# Editing an antibody Fv against replication protein RepA

A strand glutamate, within reach of both antibody chains, marks this site on replication protein RepA from a Candidatus Aenigmatarchaeota archaeon. The heavy chain faces further glutamates, while the light chain meets a patch of isoleucines and leucines.

Target sequence: MFALRYIPKKISEINSKTDSRIAIVGKVIEQGENSFVLEDDSGKVEIESEEEVELNKTVRVFCSLTENQLKADIVQSLNGFDLNLFNKVKELYNKAGV

Starting Fv: VH: QVQLQQSGPGLVKPSQTLSLTCAISGDSISASKSTWNWIRQSPSRGLEWLGRIYYKSEWYNDYALSVKSRITINPDTSKNQFSLQLNSVTPEDTAVYYCARRESGTNYTLGIWGQGTLVTVSS VL: DIQMTQSPSSLSASVGDRVTITCRASQTIVFFQAWYQQKPGKAPKLLIYAIDNLASGVPSRFSGSGSGTDFTLTISSLQPEDFATYYCQQNLAPYTFGQGTKVEIK

The two are predicted to dock like this:
């Protein structure tokens, strides 16, 4: 069984020159024709997708980055996920040095 | 070859409605990978995006906040064109108006533009 | 809305000069940044997309660079047809443009 490795990233941490497979958690704030816009606390990004996504829902998107375009490989709905709480927990860990 | 051809009057009196049309050749207005935009350009404000429409099972629109209360963009699928209506114009709305197609292949830029229409708002 | 601020607003240069135009965004932009060229009486023309990719038919003397909030358009050896106004853009709706940089003959 082959497993692909995706590196978790905040939107502002995406490097179009060095990144190839990334995972982004964010809120769907816009649906386009063959894409959607994802927002986290660090920025916004448009992701190409053949799949329909629910507006205003929090998702984890496993993306391939080629030619400065993000394409969704997998869109995972995060039922009950609280992005604000997730960010606060990360902030507390950063202050504690973990 | 996708081309956008604009039409509409170049002079509009204050308080009236500005109306322009953009005709599309070489593509369908309901193509699933395209959005259809209006942009204007004036010496005082430069290039200013006004809004867009696109088709995804049904028609959607997004308008710039600065004009949202006065703007309407409509498709006309039978004529393969889309329109701009801007109500209650003032001399501040004097500008060159452009229609443009957004392209996914150039990372969602405005790659195809109409020829431009100067609209002067004056009594 | 993300504001785009260009510098300089105008410049004078000679054929063969290296020209550099900068653009600053009010917020971080990942790769939704573009450059357009406009000549009098004409619509803007796409030059650079996704920070550093040349649009089809654009000469290799044009290049884009930058990251975060700071972006640069460079013309390595200015040609007579390059005297124009250049606009930076962020292209994640709502789209916003810089105020333009006019490149004039010296």
């Amino acid at each position: 069984m082959f497993a692909l490795r995706y590196i978790p990233k905040k939107i502002s941490e995406i490097n179009s020159k060095t990144d190839s497979r990334i995972a982004i958690v964010g809120k769907v704030i816009e649906q386009g024709e063959n894409s959607f816009v994802l927002e986290d606390d660090s920025g916004k990004v448009e992701i190409e997708s053949e799949e329909e996504v629910e507006l205003n829902k929090t998702v984890r998107v496993f993306c391939s980055l080629t030619e400065n375009q993000l394409k969704a490989d997998i869109v995972q709905s995060l039922n009950g996920f609280d992005l604000n709480l997730f960010n606060k927990v990360k902030e507390l860990y950063n202050k504690a040095g973990v | 070859q996708v081309q956008l051809q604009q039409s509409g009057p170049g002079l509009v009196k204050p308080s009236q409605t500005l109306s322009l049309t953009c005709a599309i050749s070489g593509d369908s207005i309901s193509a699933s990978k395209s959005t259809w935009n209006w942009i204007r350009q004036s010496p005082s404000r430069g290039l200013e995006w006004l809004g867009r429409i696109y088709y995804k099972s049904e028609w959607y629109n997004d308008y710039a906040l600065s004009v949202k209360s006065r703007i309407t963009i409509n498709p006309d699928t039978s004529k393969n064109q889309f329109s701009l209506q801007l109500n209650s114009v003032t001399p501040e709305d004097t500008a060159v108006y452009y229609c443009a197609r957004r392209e996914s292949g150039t990372n969602y830029t405005l790659g195809i533009w109409g020829q431009g229409t100067l609209v002067t708002v004056s009594s | 809305d993300i504001q785009m601020t260009q510098s300089p607003s105008s410049l004078s240069a000679s054929v063969g000069d290296r020209v550099t135009i900068t653009c600053r965004a009010s917020q971080t932009i990942v790769f939704f940044q573009a450059w357009y060229q406009q000549k009098p009486g004409k619509a803007p023309k796409l030059l650079i997309y996704a920070i550093d990719n040349l649009a089809s038919g654009v000469p290799s003397r044009f290049s884009g660079s930058g990251s975060g909030t700071d972006f640069t358009l460079t013309i390595s050896s200015l040609q007579p047809e390059d005297f124009a106004t250049y606009y930076c853009q962020q292209n994640l709706a709502p789209y916003t443009f810089g105020q333009g940089t006019k490149v004039e003959i010296k």

Every structure here is predicted, and every verdict on binding is computed from those models rather than measured. Numbering is sequential along each chain, without an antibody scheme. Binder residues are marked heavy or light, and unmarked residues belong to RepA. Each design is built on, and compared with, the best design so far.

## Heavy K56R/S104Y

Heavy K56 in CDR-H2 hydrogen-bonds to the G32 backbone and touches E33, while heavy S104 in CDR-H3 makes a backbone hydrogen bond to Q69. The pair is expected to hurt greatly. No reliable pose emerges; added bulk at either position may be responsible.

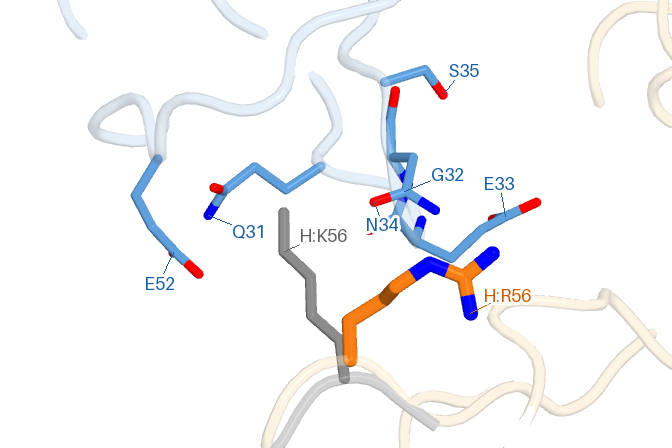
Heavy K56R is laid onto the earlier pose near G32 and E33, with the old side chain gray, the new orange and target residues blue. In every panel, a dashed line is a polar contact in that particular model; a bond that most other predictions lack is treated as absent in the text.

## Light F32N

Light F32 in CDR-L1 rests against V45 and E46. Asparagine is expected to help greatly and is carried forward. It hydrogen-bonds to E46, the glutamate both chains reach, while light A50 and light D52 gain hydrogen bonds to N68. The carboxylate probably prefers an amide donor to a nonpolar ring.

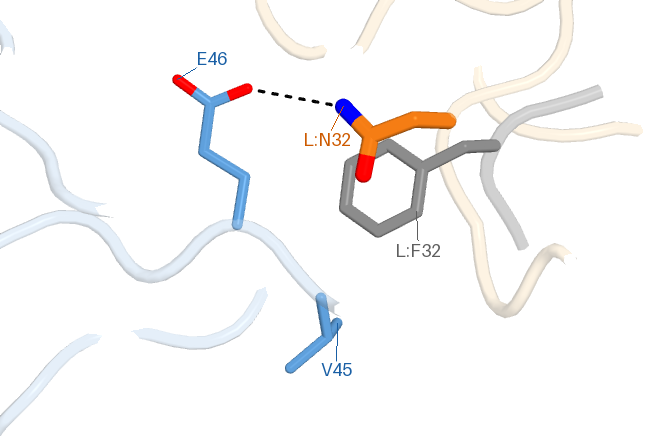
Light F32N is shown beside V45 and E46.

## Light F31Y

Light F31 in CDR-L1 nestles among I14, S16, L65, N68 and L70. Adding a hydroxyl is expected to hurt. Tyrosine hydrogen-bonds to the E46 and L70 backbones but leaves I14, S16 and L65, suggesting that the new bonds do not repay the lost packing.

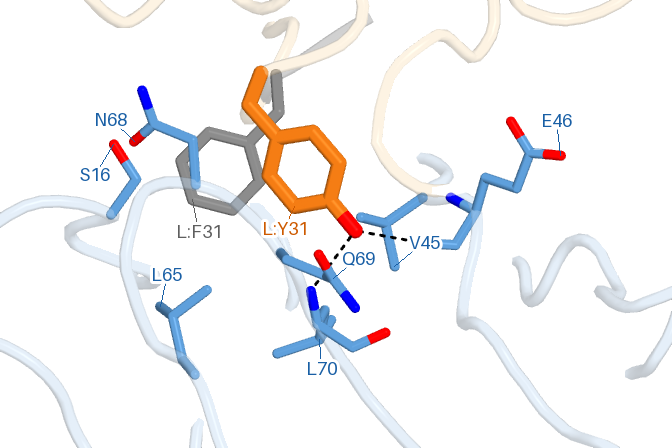
Light F31Y is shown with E46, L65 and L70.

## Heavy Y54W/Y108I

Heavy Y54 in CDR-H2 hydrogen-bonds to the Q31 backbone and covers G32 and E33; heavy Y108 in CDR-H3 lies against S35 and E46. Little change is expected. Tryptophan keeps the packing without the bond, and isoleucine makes no lasting contact, so neither tyrosine appears indispensable.

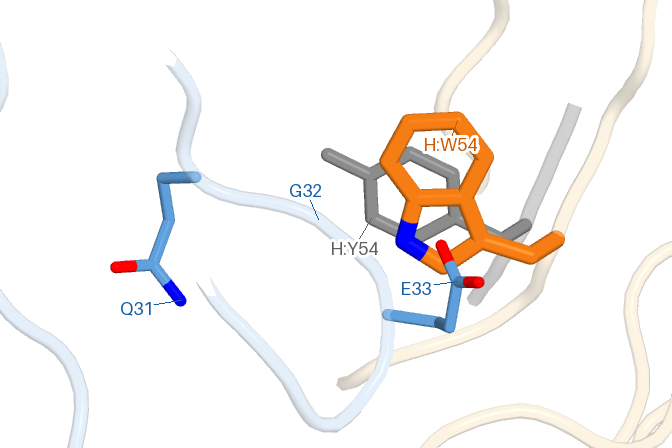
Heavy Y54W appears beside Q31, G32 and E33.

## Light V30D/F31Y

Light V30 touches I11, I14 and V45, next to light F31 in its largely hydrophobic pocket. These edits are expected to hurt badly. The Fv adopts another pose, with aspartate hydrogen-bonded to S20 and tyrosine against R21. The cost of burying a charge plausibly compounds the tyrosine's penalty.

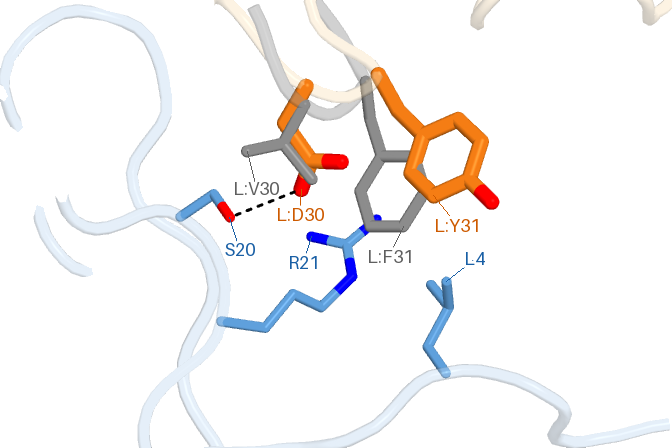
Light V30D/F31Y is shown near S20 and R21, with the old binder laid onto the new pose.

## Heavy K56T/light V30Y

Heavy K56 contacts the G32 backbone, E33 and E52, while light V30 sits on I11, I14 and V45. Replacing both is expected to hurt severely. The complex cannot be placed with confidence, so crowding by tyrosine and loss of the lysine's charge remain conjectures.

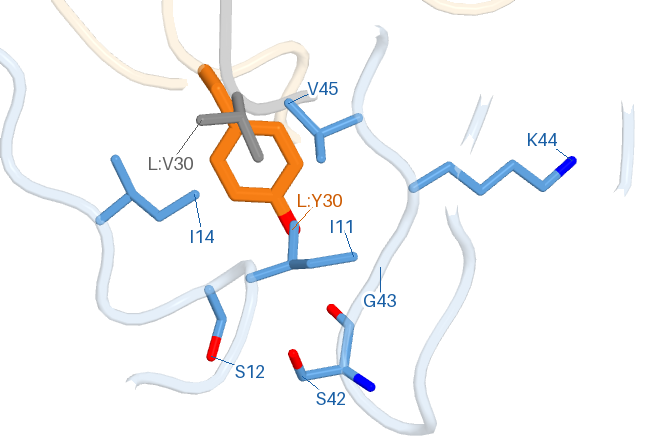
Light V30Y is drawn with I11, I14 and V45.

## Heavy R52N/light T28F

Heavy R52 in CDR-H2 forms a salt bridge with E30, and light T28 in CDR-L1 grazes S42. The combination is expected to hurt. Phenylalanine reaches S12, but the bridge disappears and light F31 loses I14. Either loss could outweigh the new contact.

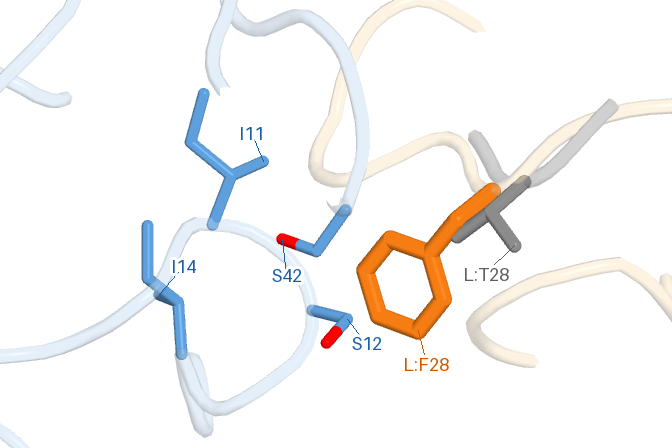
Light T28F appears with S12, I14 and S42.

## Light N53K/P94S

Light N53 in CDR-L2 only brushes E67 and N68, and light P94 in CDR-L3 has no stable contact. The edits are expected to help, and both are kept. Lysine lies against both target residues and forms a salt bridge with E67, while heavy R102 gains a hydrogen bond to N34. Charge pairing is a plausible reason, although the serine, still out of contact, could act indirectly.

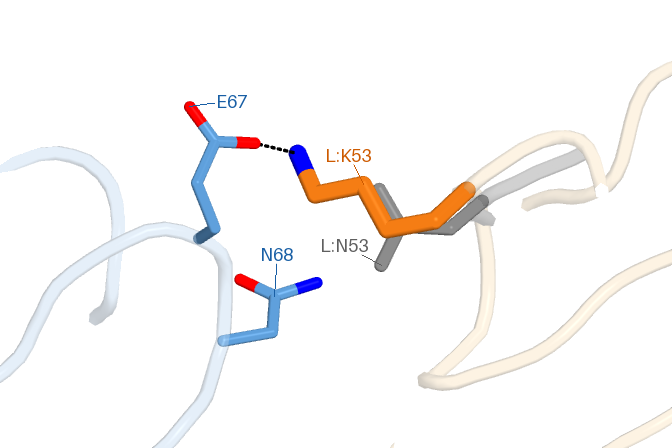
Light N53K is shown beside E67 and N68.

## Heavy Y55W/Y108R

Heavy Y55 in CDR-H2 skims E33; heavy Y108 rests on S35 and E46 and now hydrogen-bonds to Q69. Predicted binding stays about level, and neither edit is kept. Tryptophan remains peripheral, whereas arginine forms salt bridges with E30 and E46 and hydrogen-bonds to S35. These contacts do not explain the lack of gain.

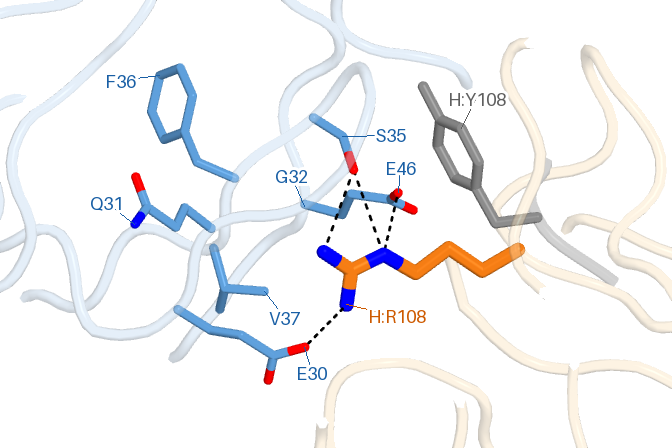
Heavy Y108R is drawn with E30, S35 and E46.

## Light F31R/N91R

Light F31 occupies the pocket around I14, L65 and L70, and light N91 in CDR-L3 scarcely reaches E46. The arginines are expected to hurt greatly. No dependable pose results, perhaps because a charged group suits that pocket poorly, though the edits are not separated.

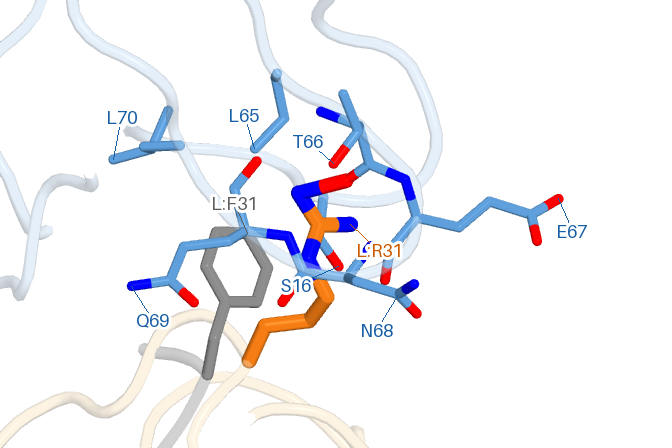
Light F31R appears with L65, N68 and L70.

## Light I51S/D52H

In CDR-L2, light I51 grazes N68 and light D52 hydrogen-bonds to it. This pair is expected to hurt badly. Serine makes no steady contact, histidine merely brushes E67, and light F31 loses I14 and L65. The N68 bond may help seat the neighboring loop.

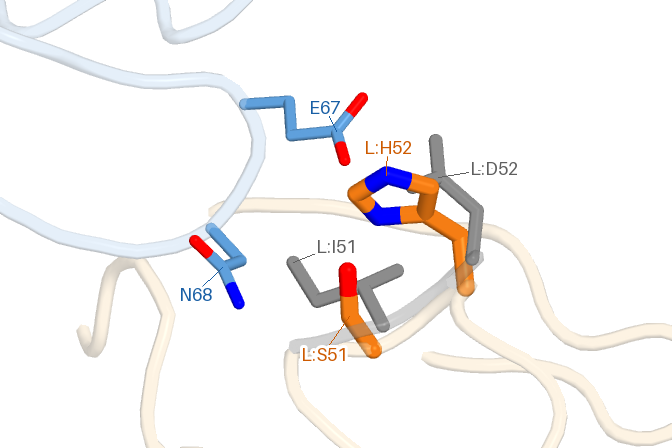
Light I51S/D52H is shown near E67 and N68.

## Heavy S57D/Y108A

Heavy S57 in CDR-H2 lightly touches E52, while heavy Y108 contacts S35, E46 and Q69. Together the edits are expected to hurt. Neither new residue holds a contact, although heavy T106 now meets E46, E48 and Q69. Since isoleucine and arginine are tolerated in place of heavy Y108, alanine's small size or repulsion between the aspartate and E52 may be the cause.

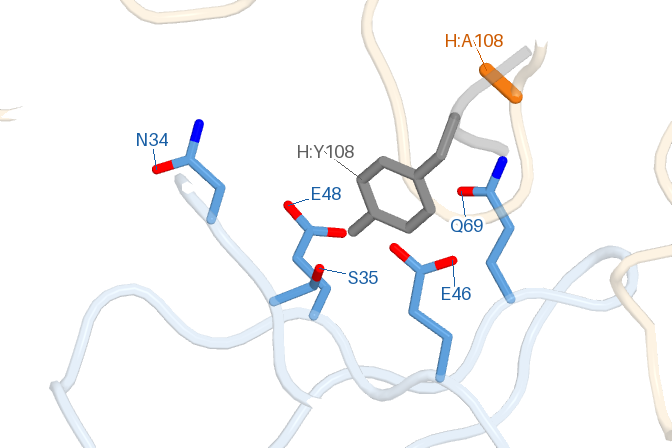
Heavy Y108A is drawn with S35, E46 and Q69.

## Heavy S34G/light F31Y

Heavy S34 in CDR-H1 skims E33, and light F31 fills its usual pocket. The change is expected to hurt. Tyrosine again trades I14, S16 and L65 for backbone bonds to E46 and L70, which could account for the result without the glycine.

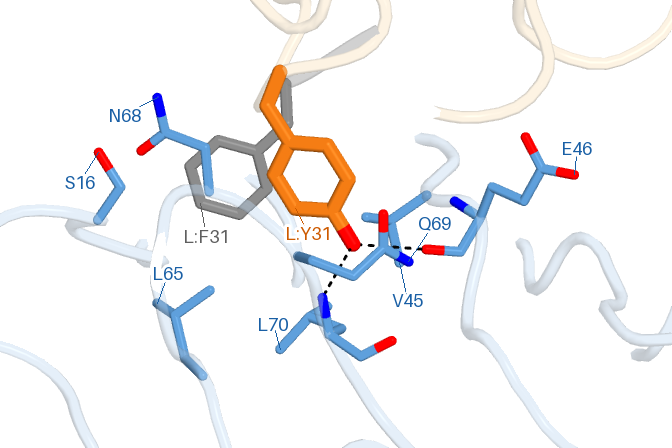
Light F31Y appears among V45, E46, L65 and L70.

## Heavy Y60D/light D52L

Heavy Y60 in CDR-H2 has marginal contact with Q31, and light D52 hydrogen-bonds to N68. Exchanging them is expected to hurt severely. Aspartate finds no partner, leucine cannot make the side-chain bond, and light K53 slips off N68. Both a weaker hold on N68 and extra negative charge near an acidic surface may contribute.

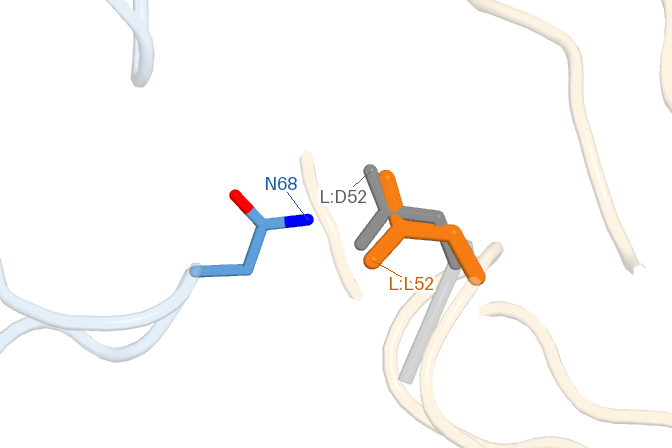
Light D52L is shown beside N68.

## Heavy S34V

Heavy S34 lies at the fringe of the interface, by E33. Valine is expected neither to help nor to hurt, and is not kept. It remains just as peripheral, and new contacts from heavy K33 to E33, N34 and E50 bring no evident benefit.

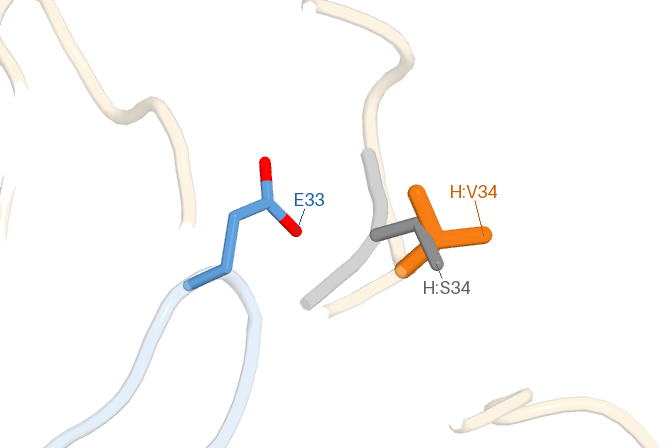
Heavy S34V is drawn next to E33.

## Heavy K56F/Y60D

Heavy K56 hydrogen-bonds to the G32 backbone and touches E33 and E52; heavy Y60 grazes Q31. The edits are expected to hurt greatly. Phenylalanine retains only E52, and aspartate has no lasting contact. Making CDR-H2 more negative probably suits these glutamates poorly.

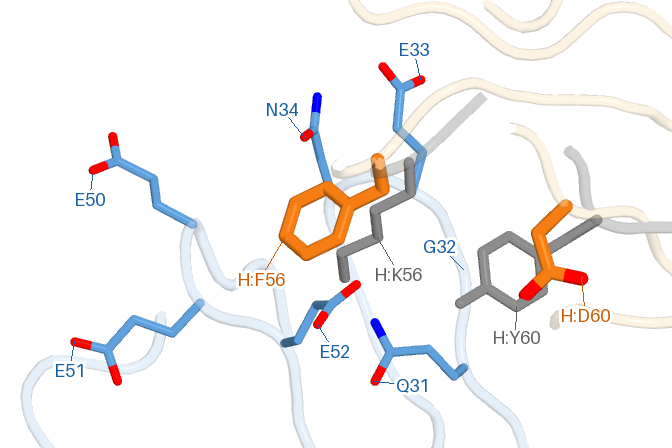
Heavy K56F/Y60D appears with Q31, G32, E33 and E52.

## Heavy Y54F/G105S

Heavy Y54 hydrogen-bonds to the Q31 backbone and covers G32 and E33, while heavy G105 in CDR-H3 has no stable contact. The pair is expected to help and is carried forward. Phenylalanine keeps only the packing, and serine stays out of contact. Heavy K56 releases G32 and E33, but heavy T35 hydrogen-bonds to E33, and heavy R102 exchanges N34 for E33 and S35. This rearrangement may explain the gain, which cannot be assigned to either edit alone.

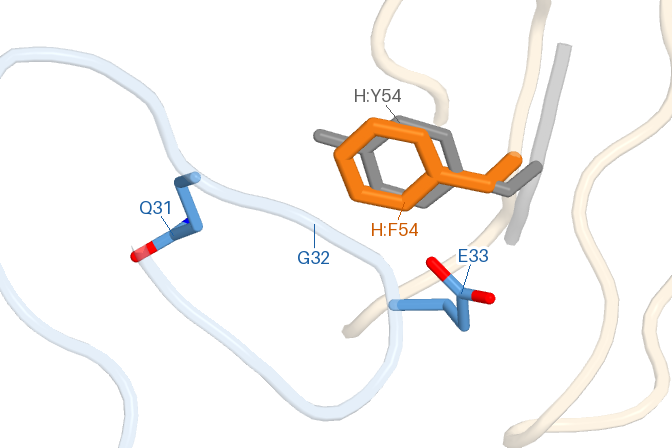
Heavy Y54F is shown with Q31, G32 and E33.

## Heavy Y54F/G105S with light F32N/N53K/P94S

The best design overall combines these edits. Its modelled interface is confident, and it is predicted to bind far better than the starting Fv.

Final Fv: VH: QVQLQQSGPGLVKPSQTLSLTCAISGDSISASKSTWNWIRQSPSRGLEWLGRIFYKSEWYNDYALSVKSRITINPDTSKNQFSLQLNSVTPEDTAVYYCARRESSTNYTLGIWGQGTLVTVSS VL: DIQMTQSPSSLSASVGDRVTITCRASQTIVFNQAWYQQKPGKAPKLLIYAIDKLASGVPSRFSGSGSGTDFTLTISSLQPEDFATYYCQQNLASYTFGQGTKVEIK

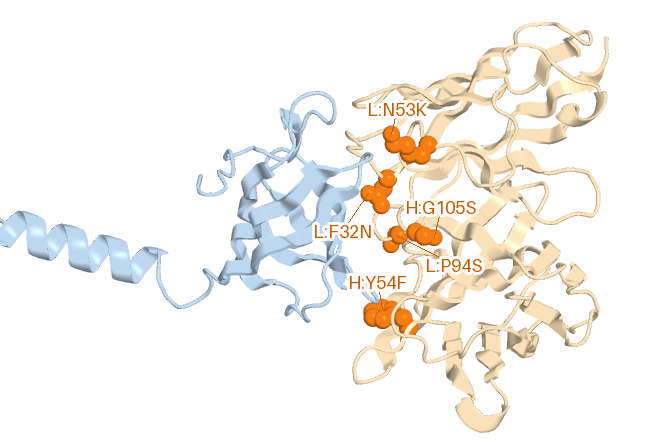
The whole final complex shows RepA in pale blue and the Fv in pale orange, with side chains that differ from the start as orange spheres.

On the light chain, the predictions favor hydrophobic side chains for the nonpolar surface: light V30 against I14 and V45, light F31 among I14, L65 and L70, and light L92 by V37 and V45. Beside them they favor polar partners, most clearly light N32 for E46, along with light D52 for N68 and a positive light K53 for E67.

On the heavy chain, they favor basic residues facing the glutamates: heavy R52 at E30, heavy R102 at E33 and E46, and heavy K56 near E52. An aromatic ring at heavy position 54 covers G32 and E33 and needs no hydroxyl.

The predictions argue against tyrosine at light position 31. With less certainty, because the edits come in pairs, they also disfavor charge in the hydrophobic patch, bulk at light position 30, loss of the N68 hydrogen bond and a more negative CDR-H2.